Mutating a nanobody against an HPt domain-containing protein from Zhouia

The starting design was a 112-residue nanobody (VHH) modelled against a largely helical face of an HPt domain-containing protein from Zhouia. Nothing here was made or tested, and all structures and outcomes were computed.

Target sequence: MKYQLDKLNELAAGDQEFIETIVAAFLEEVPGDLNSLKEAIAQEDFDAIYQYAHKLKPNLDLLGMEYAKNSILTIEKEAKGDQNIELIKSLIPDAVVYVDETILELKKDFQL

Starting nanobody: EVQLVESGGGLVQAGGSLRLSCVASGIISSNNLQAWYRQPPGNERDWVATIFREMIAYADSVKGRFTVSRDNAKNTLYLQMNSLEPEDTATYYCWDFARDIWGQGTLVTVSS

Structure prediction before any mutation:
């Protein structure tokens, strides 16, 4: 599973140091937010599910992580709407794997 | 709860200058990634500039004419626009990456 730098390159105007700084911030924040989302789902805390899904969404979008982004968008919508916990629980495992593998790849590619 | 409010737009002659402000109504992280976008009438929203910490990137179309700055004590992001051209006519939006929120926009009209 790979990330895409197209949006990040636009936002940084192709500046490699700028890109690396943003990636480092992603790696610092996303693992914690993802763990908090998983815990919120286990507790069926829909307000927390919404908040962490909402917080994760732009990070995933920025790095072109479309599969995980689409899963997180659905989770966010459900938490605020119908609160279909079974759907939320069905989406999270593959999204977590995707994000965790992407984090490892980013750490390797950017030597962080 | 954080809201972003843009101001400073208006009608200006080509070659003129305007300074836009984006005020956040809540606490903003000092590491926050923020951006200016603009939407010309009848067109899609275009990226203008990004600020992260002390690093700033500009779209090629505005380099040398626009300057971004931030006053963290006032929770305010600025866009200084010089040497304005009719093609700069647009509604200008600020965007906060961490919260994925947009302001309501401020209209800039550059007359020839």

Numbering runs sequentially along each chain, without an antibody scheme. The binder's CDR2 lay across target A12, E17, F18, T21 and I22, and its T50 hydrogen-bonded to the backbone of target L11. Framework W47 rested on target E10, L11 and A13, CDR1's L33 met target I22, and CDR3's F97 covered target P58, N59 and L62. Each mutant was built from and compared with the best design so far, called the reference.

Looked at M to R at position 55 in CDR2, where the methionine lay against target E17, F18 and T21. Predicted call: binding was about unchanged. The arginine kept those contacts and added a salt bridge to E17. Its long stem probably stood in for methionine, while an exposed charge pair may have earned little in competition with water. M55 stayed.

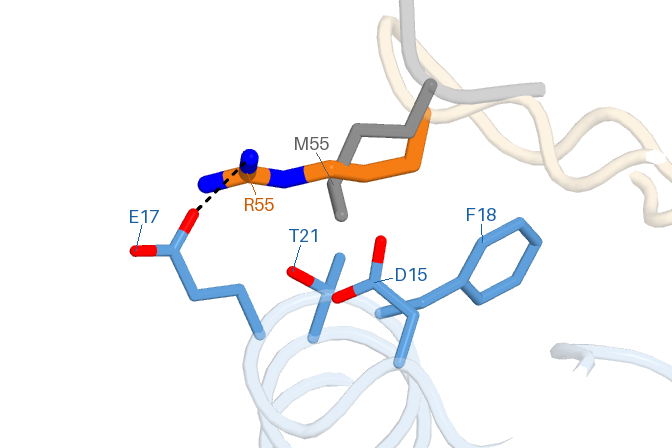
M to R at position 55 near target D15, E17, F18 and T21, with the old side chain gray, the new one orange and target residues blue. In every panel, a dashed line is a polar contact in that particular model; a bond that most other predictions lack is treated as absent in the text.

The next mutation was R to L at position 99 in CDR3, where the arginine only grazed target H54. This binder was predicted to underperform the reference. The leucine found no stable partner, and binder A57 lost touch with target F18. An exposed hydrophobic group may have suited the loop less well, though the contacts gave no clear cause. R99 was kept.

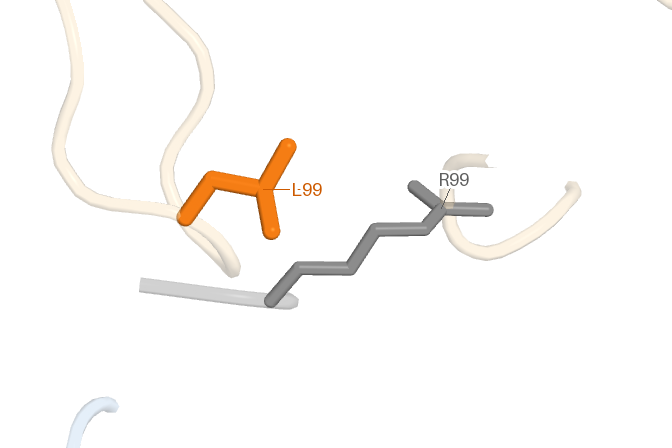
R to L at position 99, with no target residue near enough to draw.

Two CDR3 mutations came together, F to N at position 97 and A to R at position 98. The phenylalanine had covered target P58, N59 and L62, and the alanine had brushed P58. Afterwards, the binder was predicted to hold the target more tightly than the reference did. N97 touched only L62, and R98 sat near the like charge of target K55. Neither contact explained the gain, and neither mutation could be credited alone. The double mutant became the reference.

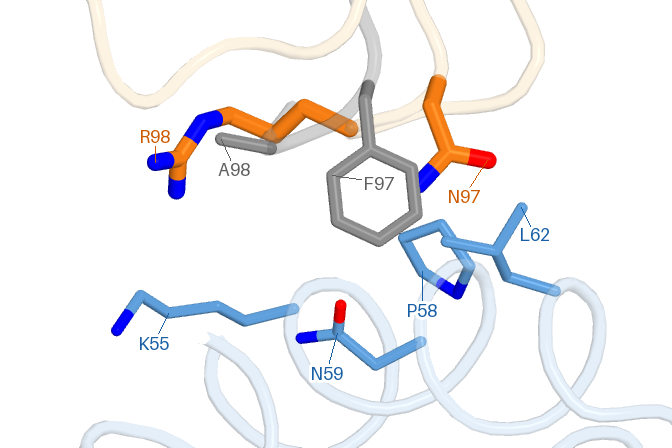
F to N at position 97 and A to R at position 98, with target K55, P58, N59 and L62.

R to F at position 98 replaced the arginine beside target K55. This form was predicted to grip the target less tightly. The ring lay against target K55 and P58, and binder L33 reached target L62, but binder W47 lost target E10. Removing an apparent repulsion was not enough, perhaps because the ring nudged the binder off its framework contact. R98 stayed.

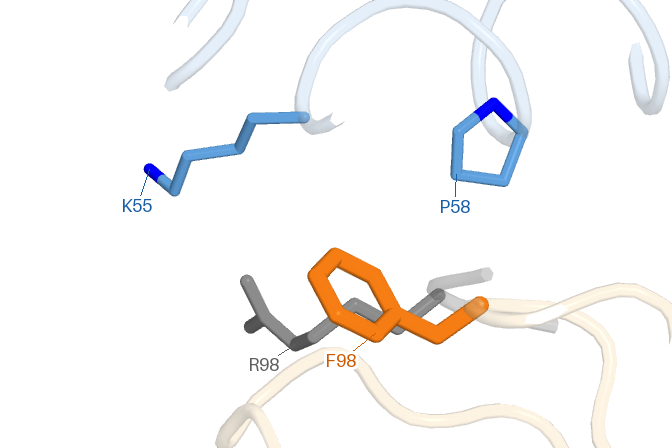
R to F at position 98, with target K55 and P58.

Looked at N to V at position 97, where the asparagine rested on target L62. Predicted call: binding improved. The valine settled against target L11, which binder W95 no longer touched. Binder Y37 gained a hydrogen bond to target E10, binder D100 met target P58, and R98 left the vicinity of target K55. A compact hydrophobic side chain probably suited the leucine surface and let the loop reseat. V97 was carried forward.

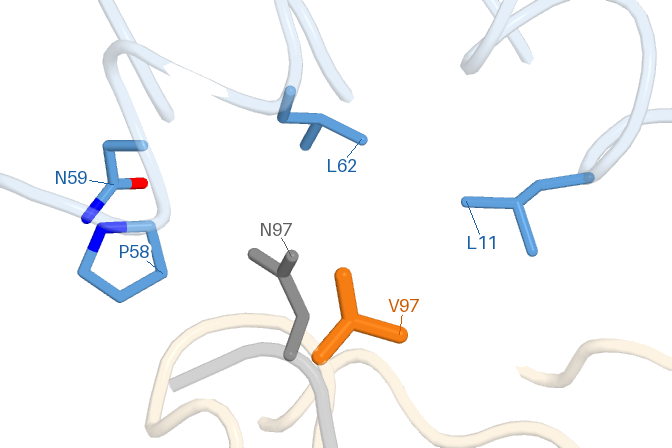
N to V at position 97, with target L11, P58, N59 and L62.

Q to M at position 34 changed a CDR1 residue with no lasting target contact. The mutant was predicted to outbind the reference. The methionine had no lasting contact either, so the interface offered no explanation, although better packing within the nanobody was one possibility. M34 joined the reference.

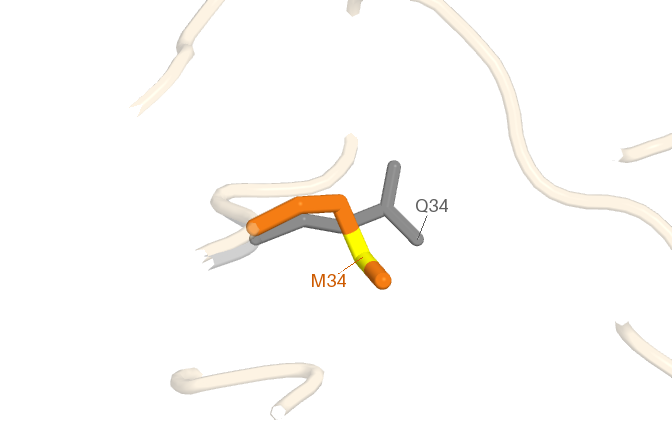
Q to M at position 34, with no target residue in drawing range.

T to L at position 50 altered the CDR2 threonine that hydrogen-bonded to the backbone of target L11 and lay against L11 and F18. The binder was then predicted to hold on far more loosely than the reference. The pose shifted, leaving the leucine on target F18, T21 and I22. Binder W95 regained target L11, but Y37 lost target E10 and L11, and W47 lost E10. Leucine is larger and has no hydroxyl, so it probably could neither fit the site nor anchor it. T50 remained.

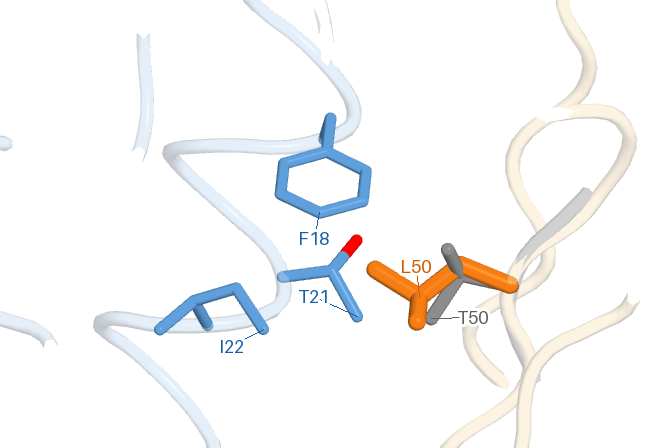
T to L at position 50, with the old binder laid onto the new pose and target F18, T21 and I22 drawn.

M to S at position 55 shortened the side chain spanning target E17, F18 and T21. This form was predicted to grip less tightly. The serine touched F18 and hydrogen-bonded to T21 but no longer reached E17. Binder N31 gained a hydrogen bond to target E29 and L33 picked up target F18 and L62, while Y37 lost target E10 and L11 and W47 lost E10. Since arginine had been tolerated, the position seemed to need length more than a particular end group. M55 was retained.

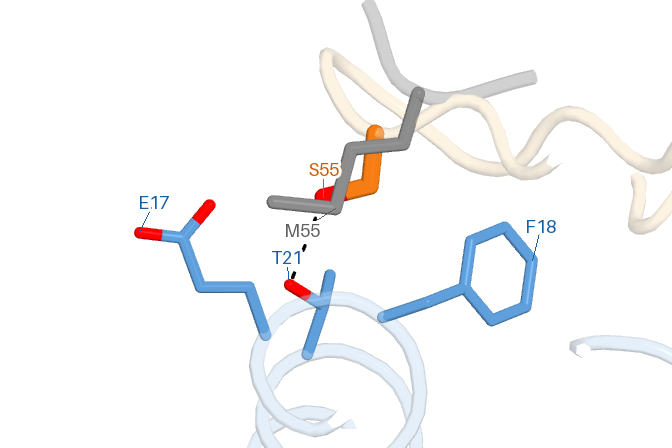
M to S at position 55, with target E17, F18 and T21.

Looked at T to M at position 50 together with I to W at position 56, both in CDR2. The threonine bonded to the backbone of target L11 and touched L11 and F18, while the isoleucine skimmed F18. Predicted call: binding fell sharply. No reliable pose emerged. Losing the hydroxyl and adding bulk at 50 echoed the leucine result, but the tryptophan's share could not be separated. Neither mutation was kept.

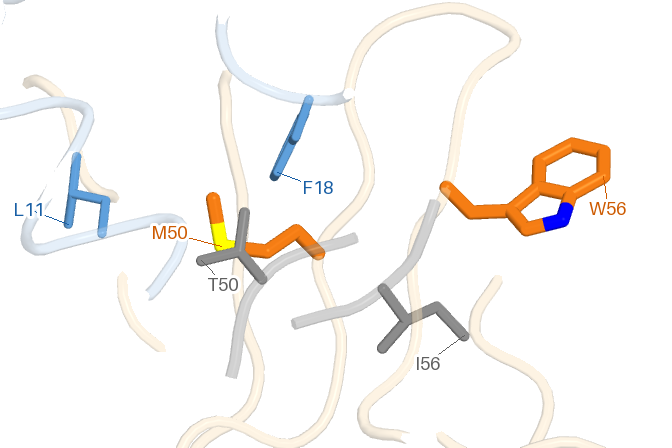
T to M at position 50 and I to W at position 56, with target L11 and F18.

S to D at position 30 changed a CDR1 serine that made no consistent target contact. The mutant was predicted to roughly match the reference. The aspartate also stayed clear of the target, so its charge probably faced solvent. S30 stayed.

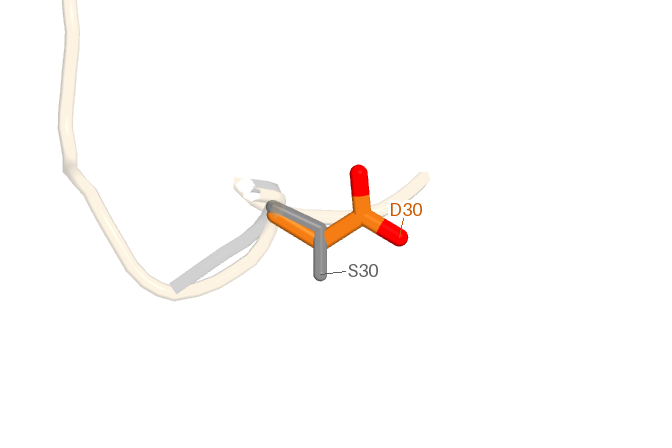
S to D at position 30, with no target residue close enough to show.

R to Q at position 53 replaced a CDR2 arginine that lightly touched target T21, A25 and E28. The binder was expected to hold on about as tightly as the reference. The glutamine only grazed T21. Binder R98 gained a hydrogen bond to the backbone of target A25, and V97 lost target L11. The charge at 53 apparently contributed little despite the nearby E28. The reference stood.

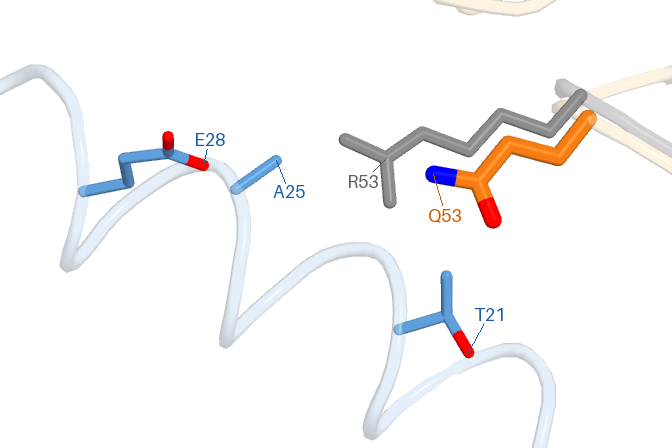
R to Q at position 53, with target T21, A25 and E28.

E to D at position 54 shortened a CDR2 residue that sat off the interface. This form was predicted to grip about as tightly. The aspartate found no partner either, and keeping the same charge away from the target probably changed little. Binder E54 was left in place.

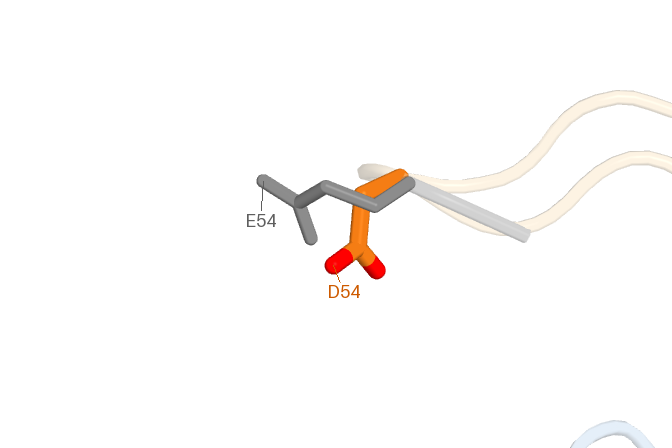
E to D at position 54, with no target residue near enough to draw.

Looked at L to P at position 33 in CDR1, where the leucine leaned on target I22. Predicted call: binding dropped greatly. The complex could not be placed with confidence. Proline shortens the hydrophobic reach, restricts the backbone and removes its amide hydrogen, any of which could have unsettled the site. L33 stayed.

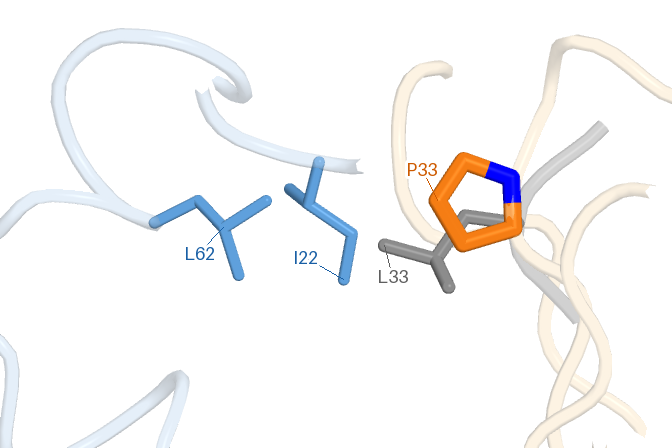
L to P at position 33, with target I22 and L62.

D to T at position 100 changed the CDR3 aspartate lying against target P58. The mutant was predicted to underperform the reference. The threonine scarcely reached P58, binder R98 came off target A25, and Y37 lost its hydrogen bond to target E10. The aspartate may have helped shape the loop, which a neutral, branched residue did less well. D100 was kept.

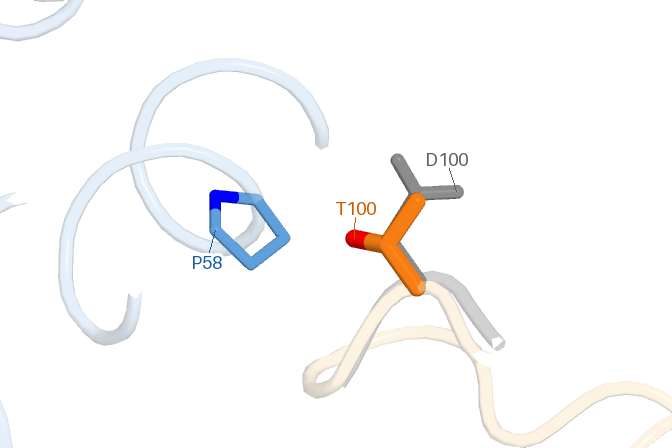
D to T at position 100, with target P58.

F to V at position 52 removed the CDR2 ring that spread over target F18, T21, I22 and A25. The binder was then predicted to hold on much more loosely than the reference. The valine reached only F18 and I22. Binder L33 moved onto F18 and R53 onto T21, while Y37 lost its bond to target E10. This broad patch of helix probably needed more cover than valine could give. F52 remained.

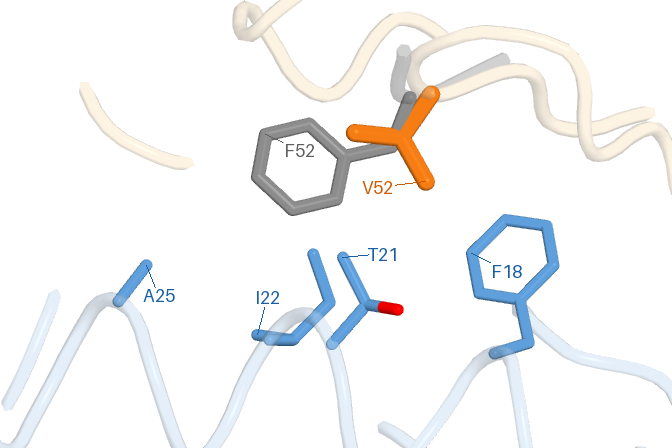
F to V at position 52, with target F18, T21, I22 and A25.

R to V at position 98 replaced an arginine that, in this reference, lay on target A25, formed a salt bridge with E29 and hydrogen-bonded to N59. This form was predicted to grip far less tightly. The valine touched only target P58, binder D100 lost P58, and Y37 lost target E10 and L11. Like phenylalanine earlier, valine could make no polar bonds with its side chain, which suggested that the site favored arginine's reach and charged tip. R98 stayed.

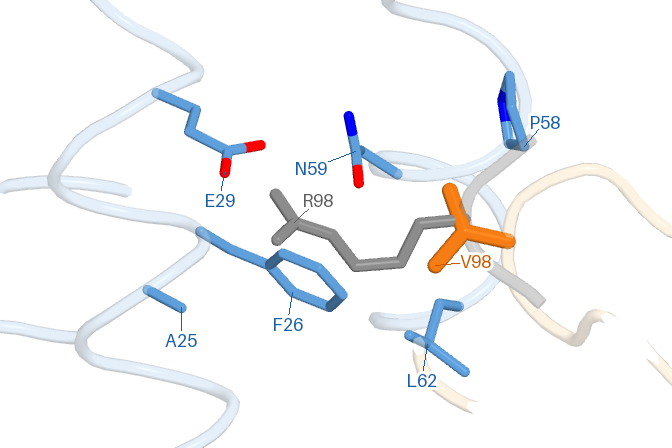
R to V at position 98, with target A25, F26, E29, P58, N59 and L62.

Looked at T to Y at position 50, where the threonine sat against target L11 and F18 and bonded to the L11 backbone. Predicted call: binding was greatly reduced. No dependable pose was found. Tyrosine has a hydroxyl, but at the far end of a large ring. Taken with the leucine and methionine mutants, this suggested that the site needed a small residue with its hydroxyl near the backbone. T50 was retained.

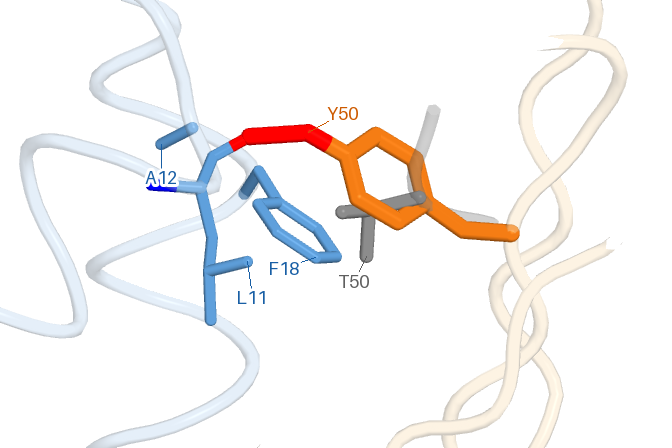
T to Y at position 50, with target L11, A12 and F18.

I to V at position 56 trimmed a CDR2 residue in glancing contact with target F18. The mutant was predicted to fall short of the reference. The valine grazed F18 similarly, binder R53 settled on target T21, and Y37 lost its bond to target E10. The local contacts did not account for the decline. I56 stayed.

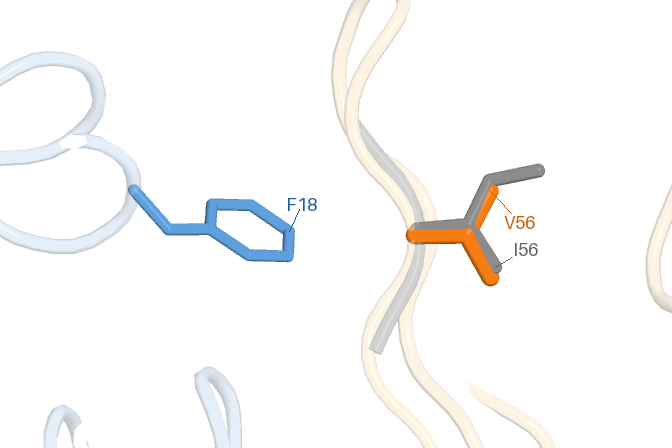
I to V at position 56, with target F18.

The best design overall carried Q to M at position 34, F to V at position 97 and A to R at position 98. It was predicted to bind far better than the start, with a confidently modelled interface.

Final nanobody: EVQLVESGGGLVQAGGSLRLSCVASGIISSNNLMAWYRQPPGNERDWVATIFREMIAYADSVKGRFTVSRDNAKNTLYLQMNSLEPEDTATYYCWDVRRDIWGQGTLVTVSS

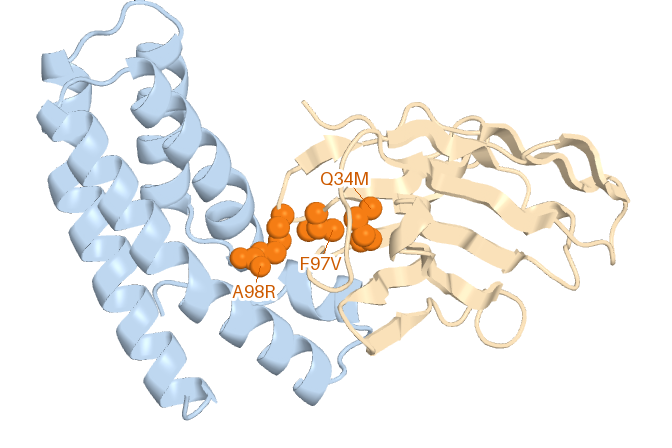
The whole final complex, with the target pale blue, the binder pale orange and side chains that differ from the start as orange spheres.

The predictions favored a binder that covered the hydrophobic surface around target L11, F18 and I22 and held it with well-placed polar bonds. In CDR2, that meant a small threonine at 50 for the L11 backbone, a broad ring at 52 and a long side chain at 55, with A57 against target A12 and F18. Binder L33 covered target I22, while framework Y37 and W47 held target E10 and L11. The bond from Y37 to E10 vanished in many mutants predicted to be weaker, though it was never tested directly.

In CDR3, the predictions favored valine over asparagine at 97, arginine at 98 to reach target E29 and N59, and aspartate at 100 beside target P58. Methionine at 34 was preferred for reasons the contacts did not reveal, while positions 30, 53 and 54 tolerated the polar swaps tried. The predictions argued against bulk at 50, proline at 33, shorter side chains at 52, 55 or 56, and hydrophobic replacements for the arginines at 98 and 99.